Student: The target is the chemotaxis protein CheW from Lachnospiraceae: MPSENTKTVLCIPGRNRRCAIEFPYIKEICKDMVMSPIPCLPAYFAGVCNYKGTVVPIAYLEEPGLPKEGEEQKNIIVILQYQKYSFGILTDQEPFLTEATPDNQIKGPEKSETGLWMEKEYYMCQDGLYFLLDLEGTVKKMVQK

The starting design is a 63-residue minibinder: NEFEALMREEARRNPAVAQFLDMLEQFGIDVSDFDAEELEQYPGDAMIREIRDAFRRARRAAQ

Modelled complex:
Amino acid sequence: MPSENTKTVLCIPGRNRRCAIEFPYIKEICKDMVMSPIPCLPAYFAGVCNYKGTVVPIAYLEEPGLPKEGEEQKNIIVILQYQKYSFGILTDQEPFLTEATPDNQIKGPEKSETGLWMEKEYYMCQDGLYFLLDLEGTVKKMVQK
Amino acid sequence: NEFEALMREEARRNPAVAQFLDMLEQFGIDVSDFDAEELEQYPGDAMIREIRDAFRRARRAAQ
Repeated sequence: MPSENTKTVLCIPGRNRRCAIEFPYIKEICKDMVMSPIPCLPAYFAGVCNYKGTVVPIAYLEEPGLPKEGEEQKNIIVILQYQKYSFGILTDQEPFLTEATPDNQIKGPEKSETGLWMEKEYYMCQDGLYFLLDLEGTVKKMVQK
Repeated sequence: NEFEALMREEARRNPAVAQFLDMLEQFGIDVSDFDAEELEQYPGDAMIREIRDAFRRARRAAQ
């Protein structure tokens, strides 16, 4: 059968962790949203924000880098929706859209189940290796303690 | 647990508080672990300030 099984994904760049998310789960990319840190949340939640009148928790894939001298800190929040769960991912680098295809897919090792961010597929993109987020598995870890 | 009851009272009057408590419950986070004083030290919009003020009122009343 043809290998036209192409996924549009939003790629969140990073120094050590590069995440691709299937585009249908993306609600919005917000650049001007105020995020309020909440110290008593699980460590992977950086805080909360007011998204269109709804309180949404904000997580990060990796700690943001220090801003370079003379450069403003970017606070980009990618809002996701999976079933009834809405949350955001904080990033300091501009996300971009690309196509995840069999041509750029590579076989990854079997993943440990110890981390929050569950991975299911791996794609080589221009700036490095991206894992495709297993959103169902990740949300299960967020709500099951 | 008096604090939780007071927060639910606040939520009946304020949709922002209700949504915040719903989010905590949805993600399995116990509201009794939340410290309103820590929230006050961080930036936030009007909705977050309303939540902070409700927590402060409830904590004072529970003492």

How does it sit?

Tutor: Its second helix lies across CheW's strands, with the binder's Phe27 among the target's Phe45, Pro57, Tyr85 and Met142. The binder's Phe34, Leu39 and Tyr42 cover a target loop from Pro37 to Cys40, and its Met47 meets CheW's Asn50, Gly53 and Val55. Nothing here is measured: all structures and effects on binding are computed predictions.

Student: Does mutating the binder's glutamine 26 to leucine and methionine 47 to glutamate reduce affinity?

Tutor: Yes, predicted affinity decreases, and the binder has no reliable placement. Leucine cannot make Gln26's hydrogen bond to the backbone of CheW's Lys84, and glutamate brings charge near CheW's Val55. Either could be responsible.

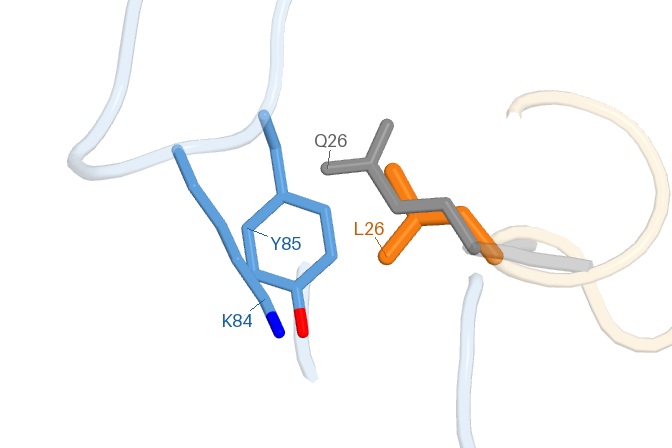
Glutamine 26 to leucine, overlaid on the earlier pose by CheW's Lys84 and Tyr85, with the old side chain gray, the new orange and target residues blue. In every panel, a dashed line is a polar contact in that particular model; a bond that most other predictions lack is treated as absent in the text.

Student: Should I prioritize glutamine 19 to alanine with methionine 47 to phenylalanine?

Tutor: Yes, predicted binding rises, making this the best design so far. Ala19 gives up a hydrogen bond to the backbone of CheW's Gly53, but joins the binder's Met23 and Phe47 against the target's Val55. Covering that nonpolar side chain may outweigh the lost bond.

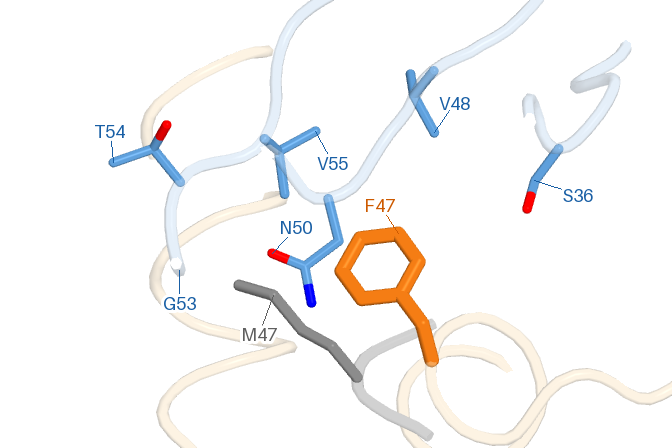
Methionine 47 to phenylalanine, near CheW's Asn50 and Val55.

Student: Building on that, are leucine 24 to isoleucine and phenylalanine 27 to leucine likely to strengthen binding?

Tutor: No, they are predicted to weaken it. Position 24, which only grazed CheW, loses that contact. Leu27 keeps the target's Phe45 and Pro57 but misses Met142, suggesting it is too small for this pocket.

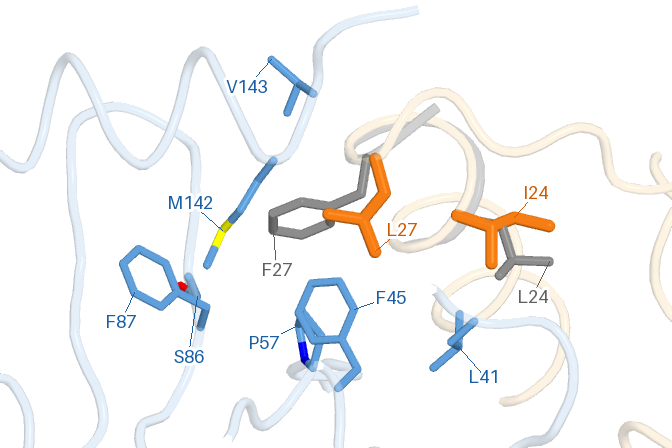
Phenylalanine 27 to leucine and leucine 24 to isoleucine, with CheW's Leu41, Phe45, Pro57 and Met142.

Student: How would you describe the impact of phenylalanine 34 to tryptophan?

Tutor: Positive, by prediction, so we keep it. This loop residue still rests against CheW's Ile38, Cys40 and Leu41, and now hydrogen-bonds to that cysteine's backbone. Tryptophan's ring NH, which phenylalanine lacks, probably explains the gain.

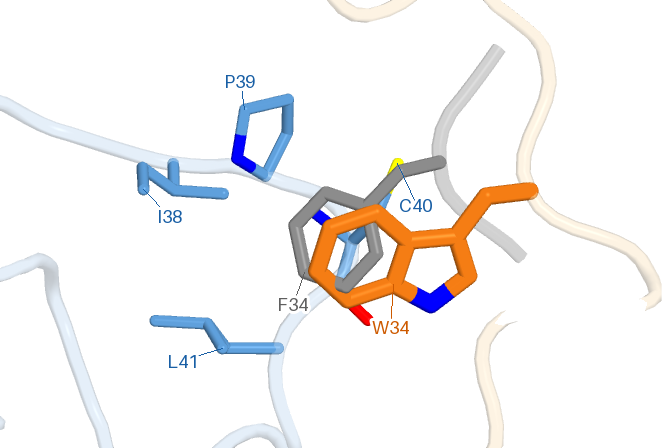
Phenylalanine 34 to tryptophan, beside CheW's Ile38, Cys40 and Leu41.

Student: Do aspartate 45 to glutamate and phenylalanine 47 to isoleucine give stronger binding than the best design so far?

Tutor: No, modelled binding weakens. Glu45 trades a hydrogen bond with CheW's Ser36 for contact with its Val34, while Ile47 no longer reaches the target's Val55. Either loss could matter.

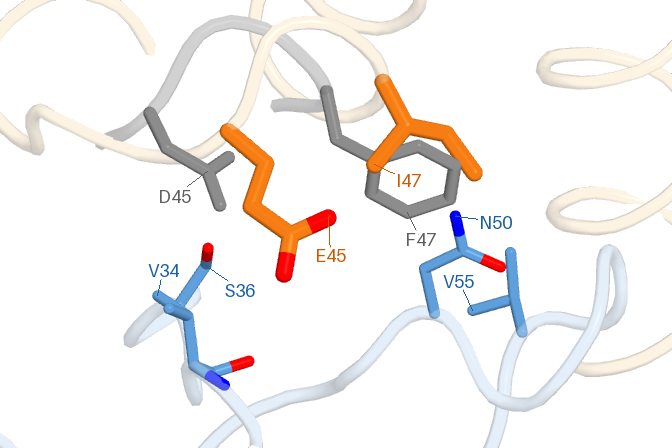
Phenylalanine 47 to isoleucine and aspartate 45 to glutamate, with CheW's Val34, Ser36, Asn50 and Val55.

Student: Do glycine 28 to glutamine and phenylalanine 47 to glutamine reduce affinity?

Tutor: Yes, computed affinity decreases. Gln28 only brushes CheW's tail. Gln47 hydrogen-bonds to the target's Asn50, but both it and Ala19 lose touch with CheW's Val55, and the binder's Phe27 loses a backbone hydrogen bond to CheW's Gln144. The new bond apparently does not compensate.

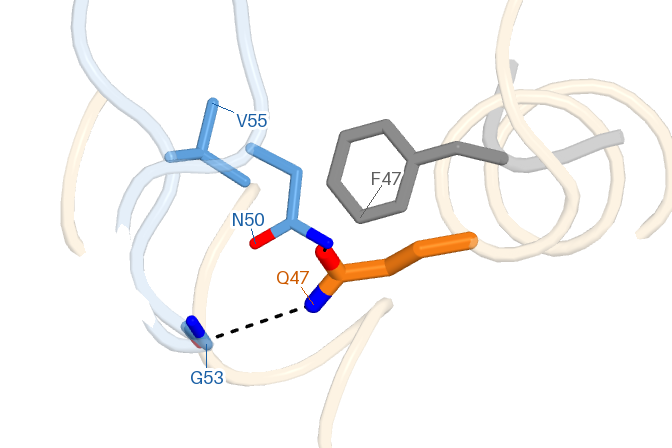
Phenylalanine 47 to glutamine, near CheW's Asn50, Gly53 and Val55.

Student: Should I prioritize leucine 39 to arginine?

Tutor: No, predicted binding falls sharply, with no dependable pose. Leu39, in the third helix, lies against CheW's Cys40. A long, charged side chain probably suits that greasy loop poorly.

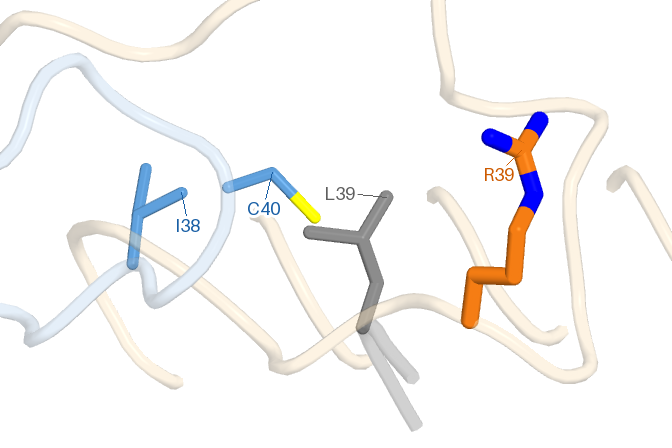
Leucine 39 to arginine, overlaid on the earlier pose by CheW's Ile38 and Cys40.

Student: Are glutamine 26 to tryptophan and phenylalanine 27 to asparagine likely to strengthen binding?

Tutor: No, they are expected to weaken it greatly, and the placement becomes uncertain. This step replaces the side chain bonded to CheW's Lys84 and puts a small polar one where a ring filled the pocket. Their effects cannot be separated.

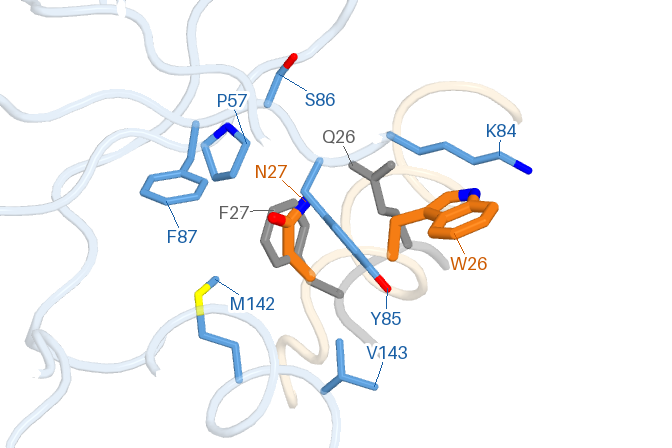
Phenylalanine 27 to asparagine and glutamine 26 to tryptophan, with CheW's Pro57, Lys84, Tyr85 and Met142.

Student: What is the impact of alanine 16 to lysine with phenylalanine 47 to histidine?

Tutor: Negative, the predictions say. Position 16 skims CheW's Val55 either way. His47 hydrogen-bonds to the target's Asn50 but leaves Val55, as does the binder's Ala19. As with glutamine, a polar bond seems a poor exchange for nonpolar cover.

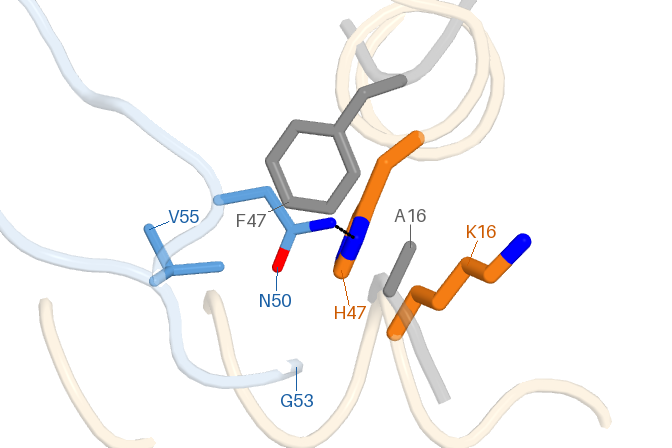
Phenylalanine 47 to histidine and alanine 16 to lysine, with CheW's Asn50, Gly53 and Val55.

Student: Does phenylalanine 27 to histidine improve on the best design so far?

Tutor: No, modelled binding is much weaker. His27 retains only CheW's Pro57, losing Phe45, Tyr85, Met142 and the backbone bond to Gln144. This mutation comes alone, and it suggests that the pocket needs a larger, less polar ring.

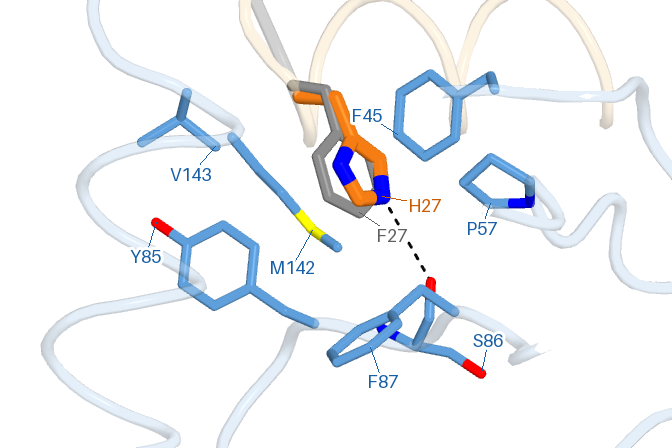
Phenylalanine 27 to histidine, with CheW's Phe45, Pro57, Tyr85 and Met142.

Student: Do phenylalanine 27 to tyrosine and glycine 28 to methionine reduce affinity?

Tutor: Yes, predicted affinity drops steeply, and no trustworthy pose emerges. Tyrosine adds a hydroxyl to the pocket's ring, while methionine replaces a loop glycine that may permit a tight turn. This pair alone cannot tell us which matters.

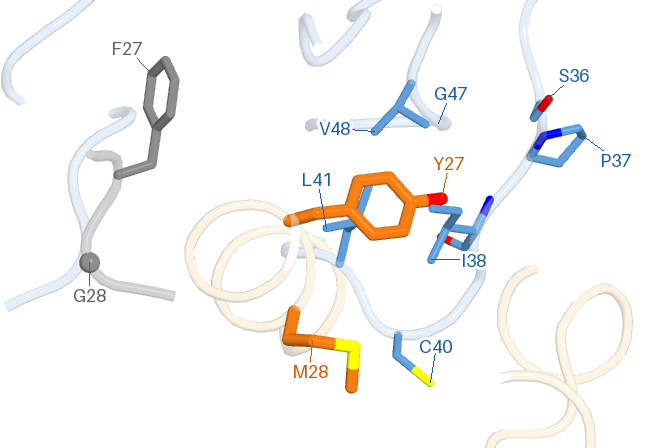
Phenylalanine 27 to tyrosine and glycine 28 to methionine, overlaid on the earlier pose, with CheW's Ile38, Cys40, Leu41 and Val48.

Student: Should I prioritize tyrosine 42 to alanine with isoleucine 48 to phenylalanine?

Tutor: Yes, predicted binding rises, and both carry forward. Ala42 still touches CheW's Pro39. Position 48, in the fourth helix, shifts from the target's Ser36 and Ile38 to Ile38 and Pro39, while the binder's Phe47 leaves CheW's Asn50 for Ser36 and Ile38. Shrinking one side chain and enlarging another may fit this loop more snugly.

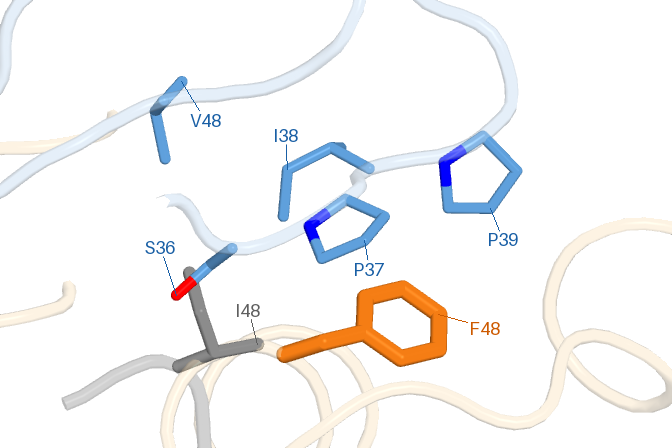
Isoleucine 48 to phenylalanine, beside CheW's Ser36, Ile38 and Pro39.

Student: Is glutamine 26 to asparagine likely to strengthen binding?

Tutor: No, it is predicted to be neutral, so glutamine stays. The shorter amide keeps both the hydrogen bond to CheW's Lys84 backbone and the contact with its Tyr85.

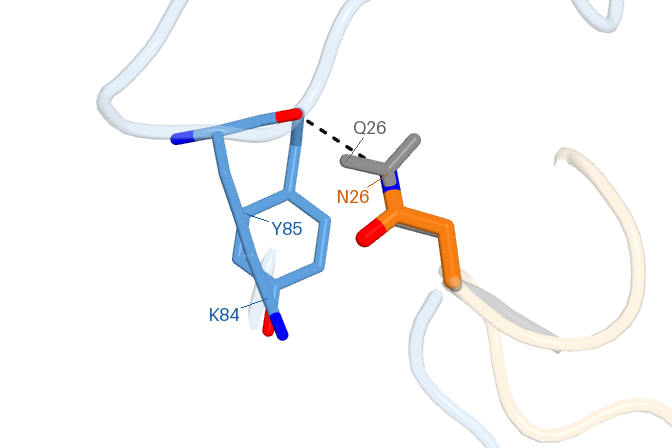
Glutamine 26 to asparagine, beside CheW's Lys84 and Tyr85.

Student: How would you describe the impact of isoleucine 29 to leucine with leucine 39 to methionine?

Tutor: Negligible, by prediction, so neither is kept. Leu29 holds CheW's Pro42 and swaps its Phe45 for Gln144, while Met39 stays on the target's Cys40. Both remain nonpolar. The binder's Trp34 loses its hydrogen bond, and the contacts don't explain why that costs so little.

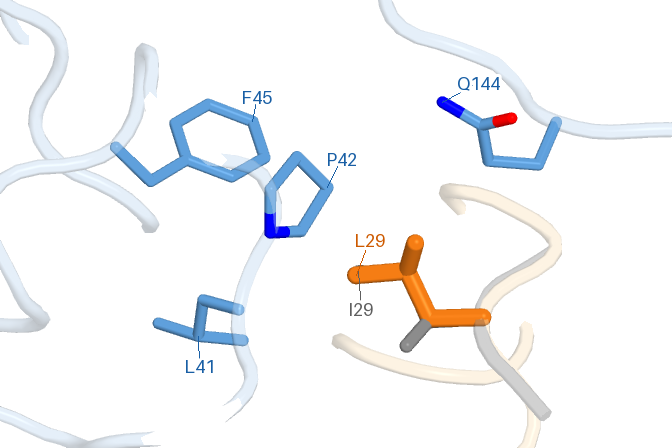
Isoleucine 29 to leucine, with CheW's Pro42, Phe45 and Gln144.

Student: Do phenylalanine 27 to methionine and glutamine 41 to proline outdo the best design so far?

Tutor: No, computed binding weakens greatly, leaving the pose unresolved. Flexible methionine may fill the pocket poorly. Gln41 has no lasting contact with CheW, but proline could disrupt the binder's third helix.

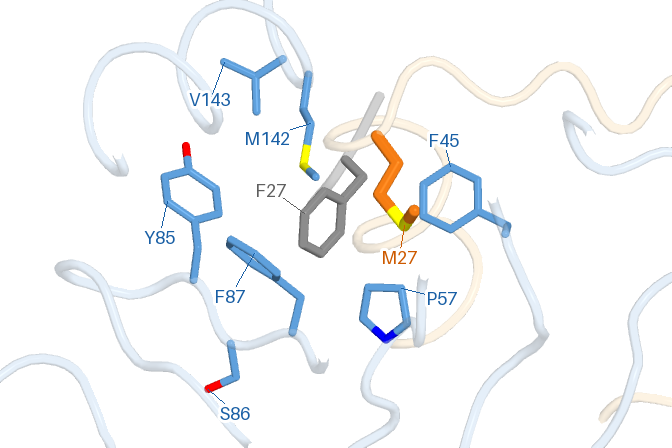
Phenylalanine 27 to methionine, with CheW's Phe45, Pro57, Tyr85 and Met142.

Student: Do phenylalanine 27 to tyrosine and leucine 39 to phenylalanine reduce affinity?

Tutor: No, predicted affinity increases, and both are kept. Tyr27 preserves phenylalanine's contacts and adds a hydrogen bond to the backbone of CheW's Ser86. Phe39 spans the target's Pro39 as well as Cys40. Either may help. Tyrosine can evidently fit, which casts suspicion on Met28 earlier, although the surrounding design also differed.

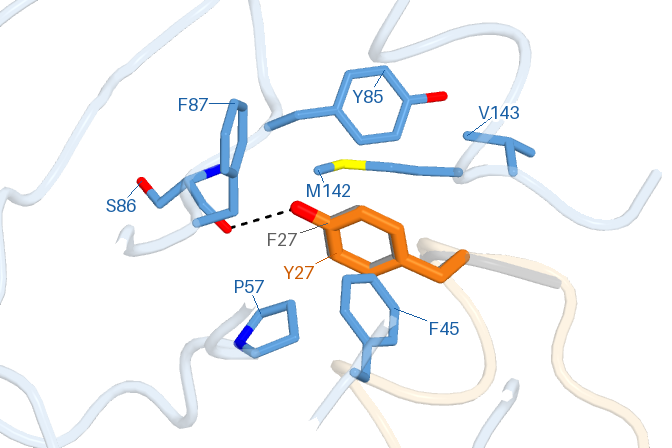
Phenylalanine 27 to tyrosine, with CheW's Phe45, Pro57, Ser86 and Met142.

Student: Should I prioritize alanine 19 to arginine with phenylalanine 39 to tyrosine?

Tutor: No, predicted binding falls heavily. Arg19 gains a hydrogen bond to the backbone of CheW's Gly53, but Tyr39 slips off the target's Cys40, and the binder's Trp34 loses its bond there. The added hydroxyl may disturb that loop's packing, though arginine could contribute too.

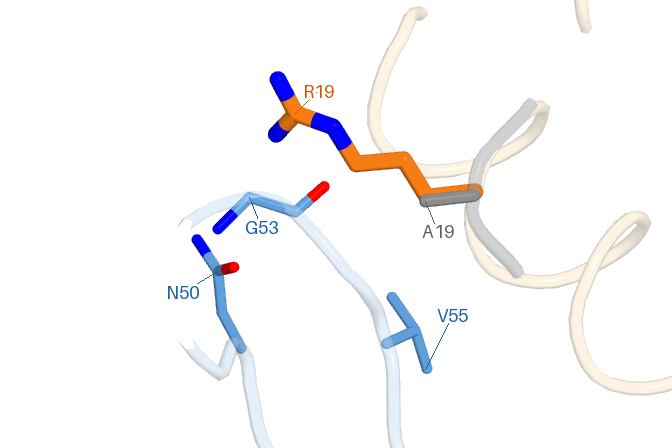
Alanine 19 to arginine, near CheW's Asn50, Gly53 and Val55.

Student: Are glycine 28 to arginine and aspartate 45 to glutamine likely to strengthen binding?

Tutor: No, they are expected to weaken it considerably. Arg28 hardly reaches CheW, Gln45 loses aspartate's hydrogen bond to the target's Ser36, and the binder's Phe39 leaves CheW's Cys40. Every replacement at 28 or 45 accompanies a predicted loss, though never as the sole mutation.

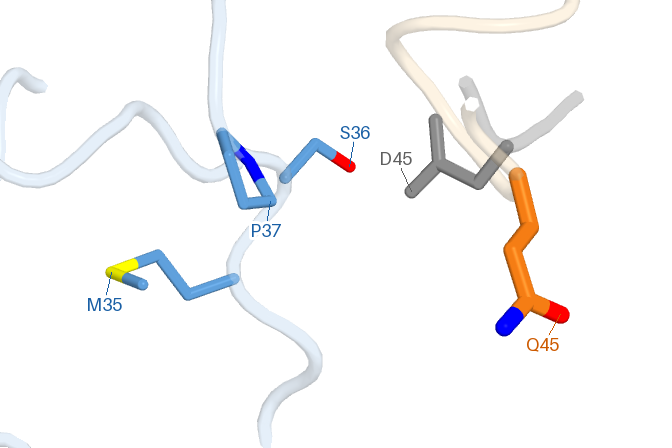
Aspartate 45 to glutamine, beside CheW's Met35, Ser36 and Pro37.

Student: Which design is best overall?

Tutor: The one carrying Ala19, Tyr27, Trp34, Phe39, Ala42, Phe47 and Phe48, predicted to bind far better than the start, with a confidently modelled interface: NEFEALMREEARRNPAVAAFLDMLEQYGIDVSDWDAEEFEQAPGDAFFREIRDAFRRARRAAQ

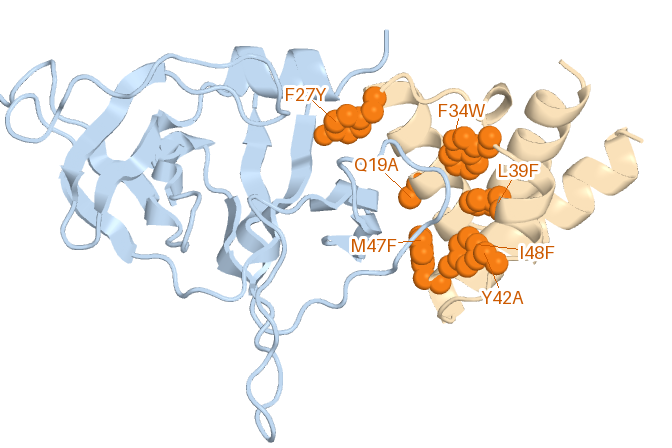
The final complex, with CheW pale blue, the binder pale orange and side chains that differ from the start as orange spheres.

Student: So what does CheW want from a binder?

Tutor: The predictions favor aromatic rings on its nonpolar patches, backed by hydrogen bonds to its backbone. Binder position 27 needs phenylalanine or tyrosine for the pocket around CheW's Phe45, Pro57, Tyr85 and Met142. The target's loop from Ile38 to Leu41 suits tryptophan at binder position 34, a nonpolar side chain at 39, and phenylalanine at 48 paired with alanine at 42. CheW's Val55 is well covered by the binder's Ala19, Met23 and Phe47.

The predictions also favor keeping an amide at binder position 26, glycine at 28 and aspartate at 45. They argue against smaller or nonaromatic residues at 27, charge at 39 and, more tentatively, polar residues at 47, even those that gain a hydrogen bond.